Scientist: What surface does this nanobody cover on its target, the bacterial AmmeMemoRadiSam system protein A? Both chains are numbered sequentially, without antibody numbering.

Target: MNYSKAEKELLLRLARSTIEAHLKGQTPPDPPDPPPALSEPRGVFVSLHRQGRLRGCIGYLEPIKPLLAAVQEMAAAAAFRDPRFPPVRPEELADLHLEISVLSPMQRIFKVEEIEVGKHGLYIERGLARGLLLPQVATQYGWDRLTFLEQTCLKAGMPPDAWKDPDTRIYVFTAEVFTDEPEKPESLTQEPKAP

Starting nanobody: EVQLVESGGGLVRAGGSLRLSCAASLRGYSFRTAVLGWFRQDPGKEREFVAAIRWSDGDTSYPDSVKGRFTISKDNARNAVYLQMNNLKPEDTAVYYCAVTVDWYFGSSFQIYWGQGTQVTVSS

The two are predicted to dock like this:
């Protein structure tokens, strides 16, 4: 999937407008006649950053609703219902930077060599233990394939070598990531901004 | 609010069968992103994974200890999961817990919610 510049801008504006509407106690906007691609079901994460730090990040893994609706719901969730952070306040709004990650469908793999750092995110599950890392996390940290895999196991609350367990299922996906933040100078810190 | 209500436990002879039910209420969450399952526990031990089913596509998983004897299934209309347990052994005696992970990924892992459990006793 490849979204146009106009489609990406629409999604970013929708996410921001949804947060603004909630802060004002108003109904979130409903864009008229959206491009058809934005009505397809997709997994999506909305990430909020403030002053270079993560401020909220919530997402759907599964493509359970149209992308437009998922972006609205996840924007509100990231701003107001991420239990790691207090709800966004009106005075923070001008300092928020939004990032949207649209996920491809999950594809199960059976050989870890199929993982391509820089292209793939990882989703790992065993029983009810579940963990996910977005593609940009591995790139931001400079991880190799095995480190990326181990960190995803830890994200799921499993031992770092749990990927060797035959009951562990490993999935790859791609993400199209876009932001309303200006491109950062190369000298800035490379701390991870995704979950 | 997440509520999980197990039923169907009891006493059964070795070699027999039993079917557990779990009625799920996921107020404020979507079933489409849910993974439901069963764990079992002997007193003083850690909970042991028994079966899981992904609500969205019905994909199932089992450990080797029950594979081929236990089957998990779901009923979309009743928001329920079932565990069919066949060829029961005394070693299957435990409290069986229904469990669910629900929607939104945040923090380090998905949250697991638990039922109160139902006793299964397999006699020789």
């Amino acid at each position: 999937m490849n979204y146009s510049k106009a489609e990406k801008e629409l999604l970013l504006r929708l996410a921001r407008s949804t947060i603004e509407a909630h802060l004002k106690g108003q109904t979130p906007p409903d864009p008229p006649d959206p491009p058809p691609a934005l009505s397809e079901p997709r997994g999506v994460f909305v990430s909020l950053h403030r002053q270079g730090r993560l401020r909220g990040c919530i997402g759907y893994l599964e493509p359970i609703k149209p992308l437009l609706a998922a972006v609205q719901e996840m924007a509100a969730a990231a701003a107001f219902r991420d239990p790691r952070f207090p709800p966004v306040r009106p005075e923070e709004l001008a300092d928020l930077h939004l990032e949207i990650s649209v996920l491809s469908p999950m594809q199960r793999i059976f050989k870890v060599e199929e993982i391509e750092v820089g292209k793939h995110g990882l989703y790992i599950e065993r029983g009810l233990a579940r963990g996910l890392l977005l593609p940009q996390v591995a790139t931001q940290y400079g991880w190799d394939r095995l480190t990326f895999l181990e960190q995803t196991c830890l994200k799921a609350g499993m031992p770092p070598d749990a990927w060797k367990d035959p009951d562990t299922r490993i999935y790859v996906f791609t993400a199209e990531v876009f932001t309303d933040e200006p491109e950062k100078p190369e000298s800035l810190t490379q701390e991870p901004k995704a979950p | 609010e997440v509520q999980l209500v197990e039923s169907g436990g009891g006493l059964v002879r070795a070699g027999g069968s039993l079917r557990l039910s779990c009625a799920a209420s996921l107020r404020g969450y979507s079933f489409r992103t849910a993974v439901l399952g069963w764990f079992r526990q002997d007193p003083g031990k850690e909970r042991e994974f028994v079966a899981a089913i992904r609500w969205s596509d019905g994909d199932t998983s089992y450990p080797d200890s029950v594979k081929g004897r236990f089957t998990i299934s779901k009923d979309n209309a009743r928001n329920a999961v079932y565990l069919q347990m066949n060829n029961l052994k005394p070693e299957d005696t435990a409290v069986y817990y229904c469990a669910v992970t629900v929607d939104w990924y945040f923090g380090s892992s998905f949250q697991i919610y638990w039922g109160q459990g139902t006793q299964v006793t397999v006699s020789s």

Colleague: It covers a patch of strands, loops and an adjoining helix. The target offers nonpolar side chains such as F45, I58 and L128 among charged ones such as E125, R130 and R169. All structures and binding effects here are computed, not measured in a laboratory.

Scientist: What happens with Y to E at position 105 and F to Y at 110, both in the binder's CDR3?

Colleague: Y105 lies against the target's F45 and P195 and forms a backbone hydrogen bond with its G59, while F110 touches target R130. The pair is predicted to be damaging. No reliable binding arrangement emerges. Putting a charge beside nonpolar groups may be costly, but either replacement could be responsible.

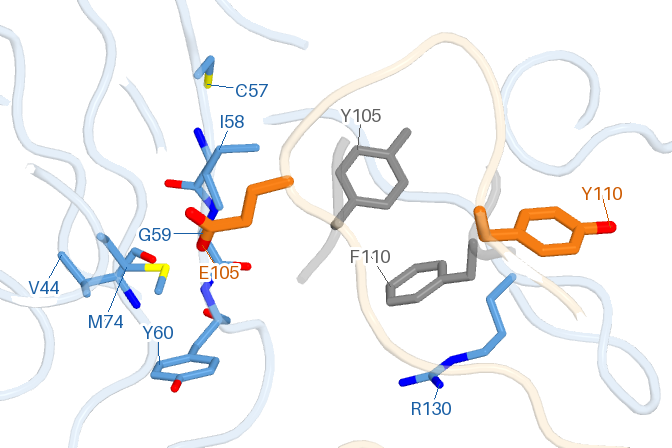
Y105E and F110Y overlaid on the earlier pose near target G59 and R130, with old side chains gray, new ones orange and target residues blue. Here and below, any dashes link polar atoms that lie close in one sampled model; the description keeps to bonds found in a majority of the models.

Scientist: What about A to P at position 52, in CDR2, with Y to R at 105?

Colleague: A52 touches the target's G127, and Y105 meets its F45, G59 and P195. Predicted affinity decreases, so the starting sequence remains the working design. The variant's placement is uncertain. Arginine may suit the nonpolar contacts poorly, or proline may distort the binder's strand.

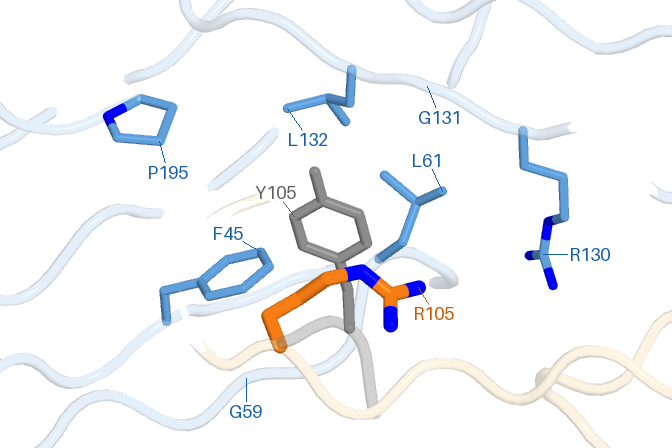
Y105R with target F45, G59, R130 and P195.

Scientist: And S to G at position 108, in CDR3?

Colleague: S108 only grazes the target's K155 and A156. This is predicted to strengthen binding greatly, and it enters the working design. G108 itself just brushes target R84, K155 and P195, but binder V102 and D103 gain hydrogen bonds to target R130 and L61, respectively. Glycine's backbone freedom probably lets the loop settle more closely.

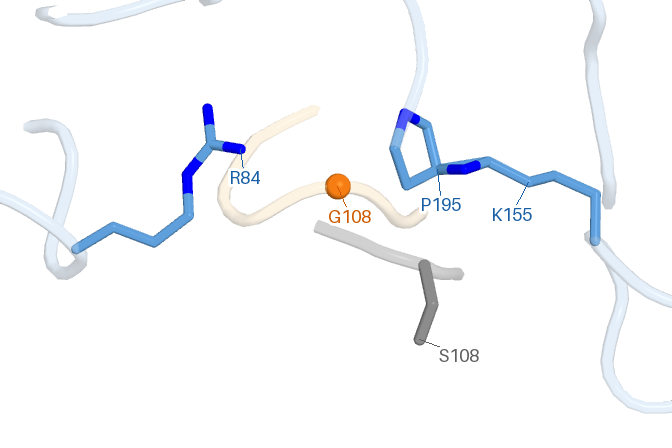
S108G with target R84, K155 and P195.

Scientist: Suppose we combine R to N at position 54, Y to D at 105 and F to L at 110.

Colleague: R54, in CDR2, forms a salt bridge with target E125, though it sits near the like-charged R169. Y105 meets target F45 and G59, and F110 now nestles among target L61, Y123 and R130 through L132. The combination is predicted to destabilize the complex severely and is dropped. No dependable pose remains. Losing a salt bridge and two aromatic rings could explain that, but their shares are unknown.

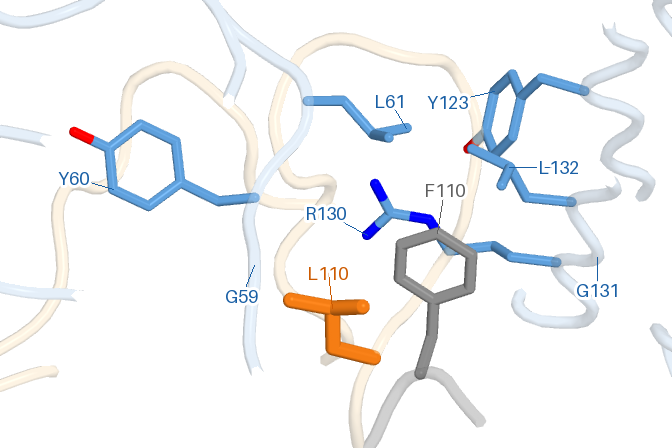
F110L overlaid on the earlier pose, with target L61, Y123, R130 and L132.

Scientist: How does D to S at position 59 fare?

Colleague: This CDR2 aspartate forms a salt bridge with the target's R169. The replacement is predicted to be tolerated, with no real gain, so the working design stays. Serine hydrogen-bonds to the same arginine, suggesting that a negative charge is dispensable here.

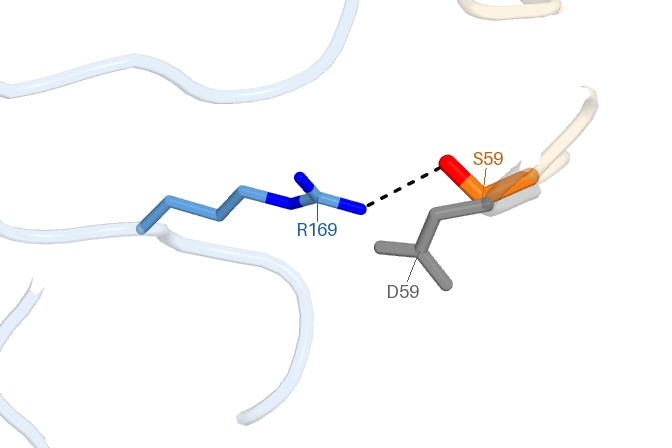
D59S with target R169.

Scientist: What about R to D at position 32 and D to G at 103?

Colleague: R32, in CDR1, has no lasting target contact in the working design. D103, in CDR3, touches target Y60, hydrogen-bonds to the backbone of L61 and E62, and forms a salt bridge with R130. Predicted affinity increases, and both replacements are kept. D32 makes no stable contact either, and G103 only skims the target, so the contacts don't explain the gain. Loop flexibility might contribute.

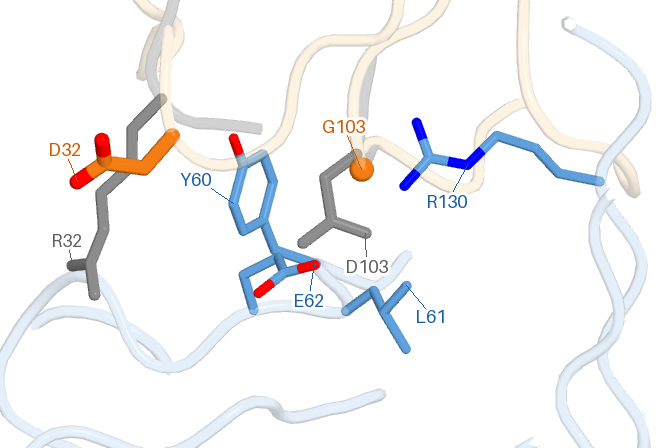
D103G and R32D with target Y60, L61, E62 and R130.

Scientist: And D to S at position 57 with Y to H at 105?

Colleague: D57, in CDR2, makes no consistent contact, while Y105 meets the target's F45 and G59. Predicted affinity is essentially unchanged, and neither replacement is adopted. S57 stays free of the target. H105 keeps the backbone bond to G59 and touches target F45 and Y60, so another flat, polar ring can apparently stand in for tyrosine.

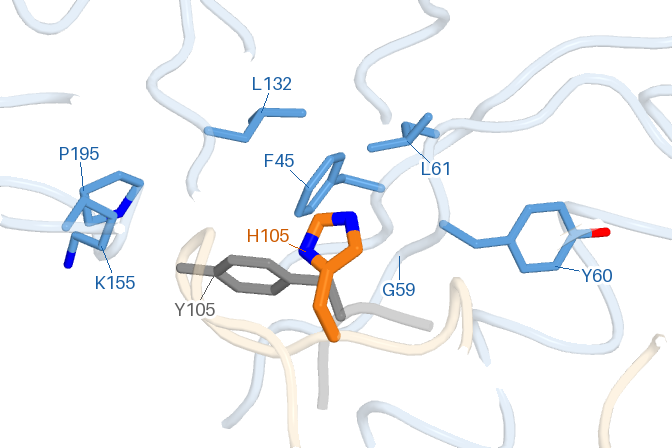
Y105H with target F45, G59 and Y60.

Scientist: Consider S to W at position 30, A to Y at 52 and W to R at 104.

Colleague: S30, in CDR1, brushes target Y60 and I64, and A52 touches target G127. W104, in CDR3, rests against the target's I58 and helix residues M74 and A77. This variant is predicted to weaken binding and is set aside. W30 reaches target I64 and Y52 still meets G127, but binder F49 loses its G127 contact. R104 touches only target Y60. Giving up tryptophan's nonpolar contacts is a plausible cause, though not an isolated one.

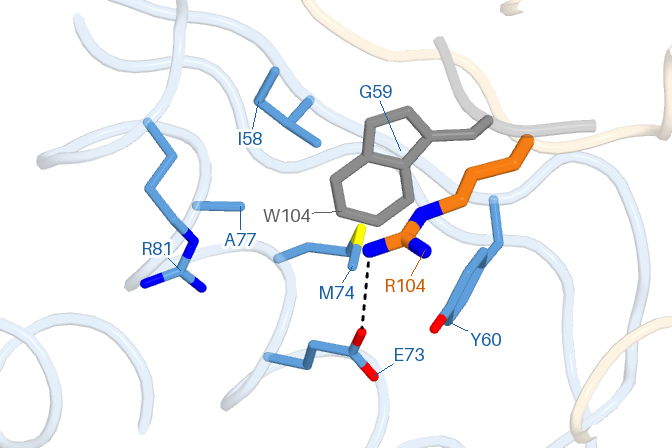
W104R with target I58, Y60, M74 and A77.

Scientist: What do T to S at position 101 and F to I at 106 do?

Colleague: Both are in CDR3. T101 touches target L128 and bonds through its backbone to R130, while F106 lies against target I58 and P83. The pair is predicted to be highly advantageous and joins the working design. S101 keeps L128 and hydrogen-bonds to R130 through its side chain. I106 keeps both partners, and binder T33 gains contact with target I64. Smaller side chains may fit the same sites more comfortably, but the credit can't be divided.

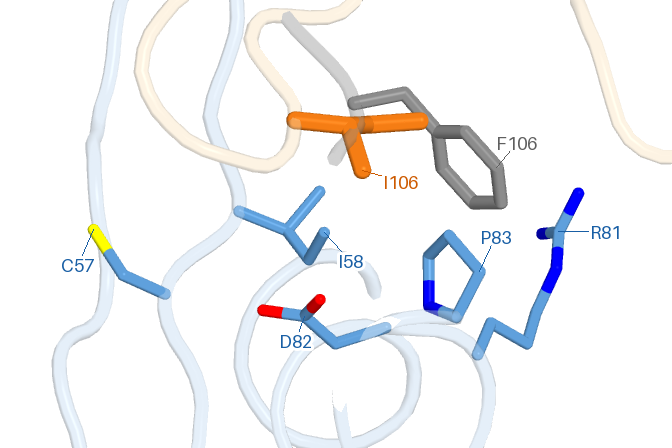
F106I with target I58 and P83.

Scientist: What about S to F at position 30 and T to H at 33, in CDR1?

Colleague: S30 grazes the target's I64. T33 touches target Y60, E62 and I64, with a backbone hydrogen bond to R130. Predicted affinity decreases sharply, so we keep the working design. F30 meets target E73, and H33 loses E62 while retaining the rest. The rings may crowd this edge, although such modest contact changes hardly explain so large a drop.

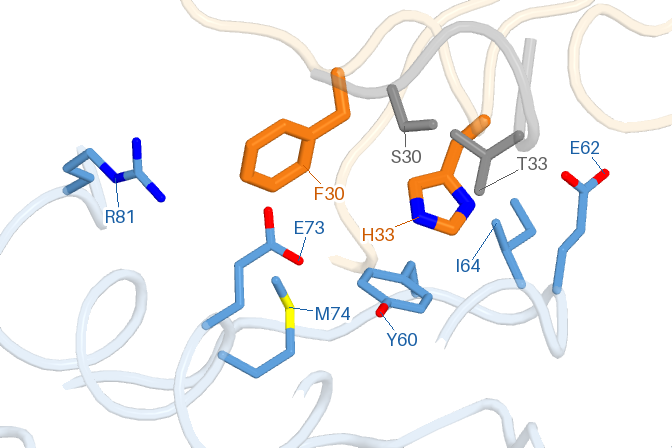
T33H and S30F with target Y60, E62, I64 and E73.

Scientist: Take V to L at position 35, D to Y at 59 and Q to P at 111.

Colleague: V35, in CDR1, touches target L128, and D59 has its salt bridge to target R169. Q111, in CDR3, has no regular partner. Together they are predicted to stabilize the complex, and all three are carried forward. L35 reaches target E125 and R130 as well as L128, Y59 lies against R169, and P111 stays clear. Leucine may fill more space and proline may stiffen the loop, but neither effect is isolated.

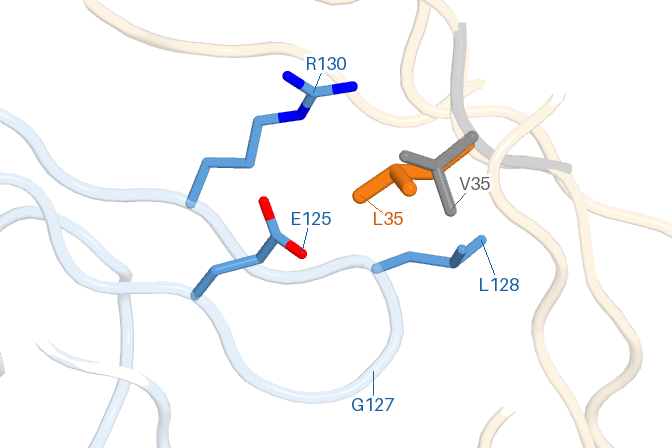
V35L with target E125, L128 and R130.

Scientist: And Y to V at position 105 with I back to F at 106?

Colleague: Y105 now touches target F45, C57 and P195 and keeps its bond to G59. I106 meets target I58 and P83. Weaker binding is predicted, and the working design stands. V105 retains F45 and the backbone bond but loses C57 and P195, while F106 has the same partners as isoleucine. Valine may be too short, and restoring phenylalanine may undo part of the earlier gain.

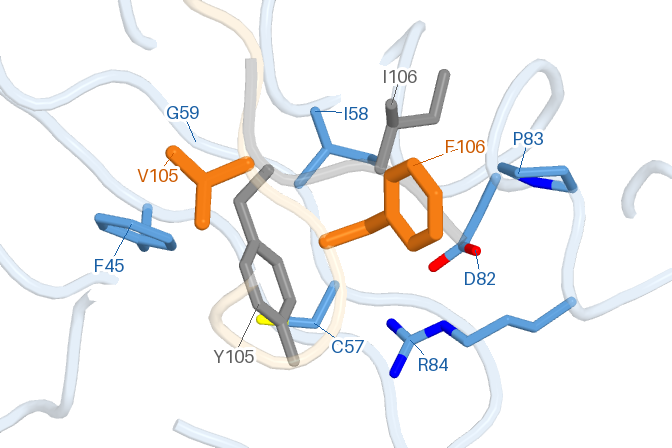
Y105V and I106F with target F45, C57, I58 and P83.

Scientist: How about T to Y at position 33, Y to F at 105 and I to Y at 112?

Colleague: T33 meets target Y60, E62, I64 and R130, and Y105 meets target F45, C57, G59 and P195. I112, in CDR3, touches target L128. The set is predicted to be very damaging and is left behind. Y33 trades Y60 and I64 for target L61 and P63, and F105 trades C57 and P195 for target L132. Y112 adds hydrogen bonds to the target backbone at L128 and A129. Those bonds apparently can't offset the shifted packing, which may reflect bulk at 33 or the lost hydroxyl at 105.

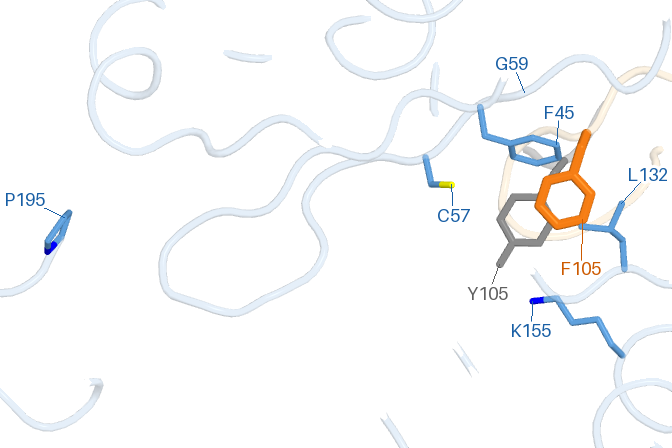
Y105F with target F45, C57, L132 and P195.

Scientist: What about T to I at position 33 with Y to V at 105?

Colleague: Both start with the contacts just described. The pair is predicted to destabilize the complex, so it isn't kept. I33 preserves threonine's partners, but V105 again loses target C57 and P195, and binder W104 loses target Y60 and E73. Binder G107 and G108 gain hydrogen bonds, yet the recurring loss suggests that valine fills its site poorly.

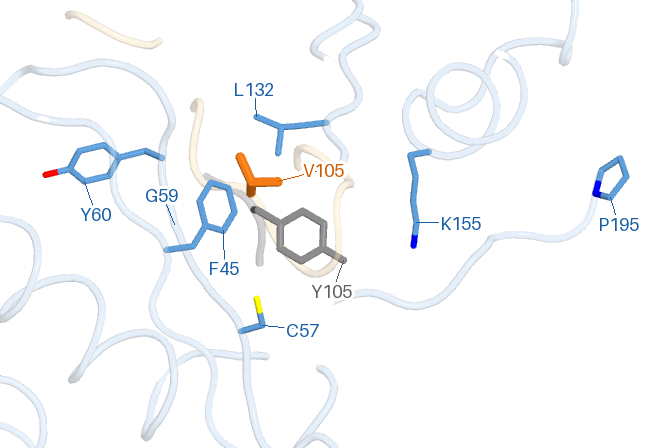
Y105V with target F45, C57, G59 and P195.

Scientist: And G to R at position 103 with Y to S at 105?

Colleague: G103 skims target G59 through E62 and R130, while Y105 sits among target F45, C57, G59 and P195. This is predicted to weaken binding greatly, leaving the working design in place. R103 forms a salt bridge with target E73 but approaches the positive K65. S105 keeps only F45 and the G59 bond, and binder T33 loses its bond to target R130. Arginine may displace its neighbors while serine leaves a gap.

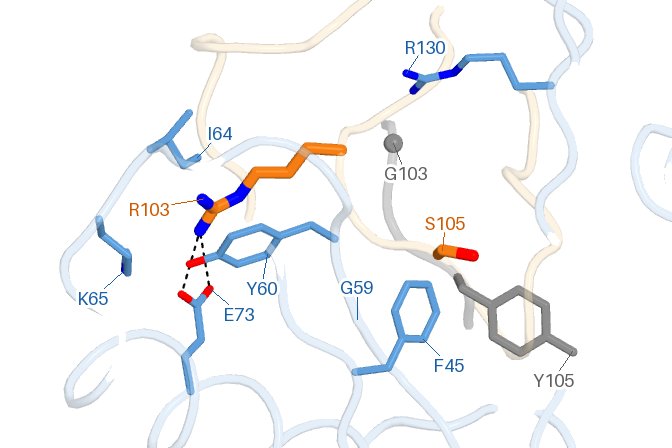
Y105S and G103R with target F45, G59, K65 and E73.

Scientist: Which design comes out best overall?

Colleague: The one carrying R32D, V35L, D59Y, T101S, D103G, F106I, S108G and Q111P. It has a confidently modelled interface and much higher predicted affinity than the start.

Final nanobody: EVQLVESGGGLVRAGGSLRLSCAASLRGYSFDTALLGWFRQDPGKEREFVAAIRWSDGYTSYPDSVKGRFTISKDNARNAVYLQMNNLKPEDTAVYYCAVSVGWYIGGSFPIYWGQGTQVTVSS

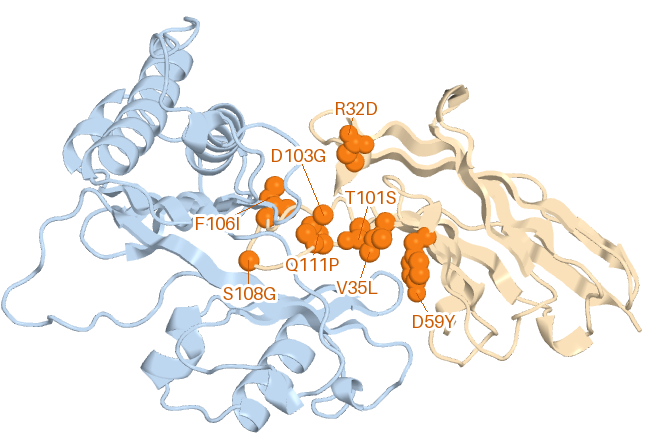
The whole final complex, with the target pale blue, the binder pale orange and side chains that differ from the start as orange spheres.

Scientist: So what does this target want from a binder?

Colleague: The predictions favor a nonpolar CDR3 core. Binder W104 spans target I58, Y60 and the helix around M74. Position 105 suits a polar ring, tyrosine or perhaps histidine, beside target F45, with a backbone bond to G59. I106 covers target I58 and P83, and F110 meets target L61, R130 and L132.

Around that core, they favor glycine at 108 and small residues at 101 and 103, with S101 and T33 hydrogen-bonding to target R130. Nonpolar L35, F39 and I112 surround target L128, and R54 pairs with target E125. Position 59 faces target R169 but needs no charge.

They disfavor charged or short side chains at 105, arginine at 103 or 104, and bulky rings at 30 or 33. Those warnings all come from combined replacements, so each is tentative on its own.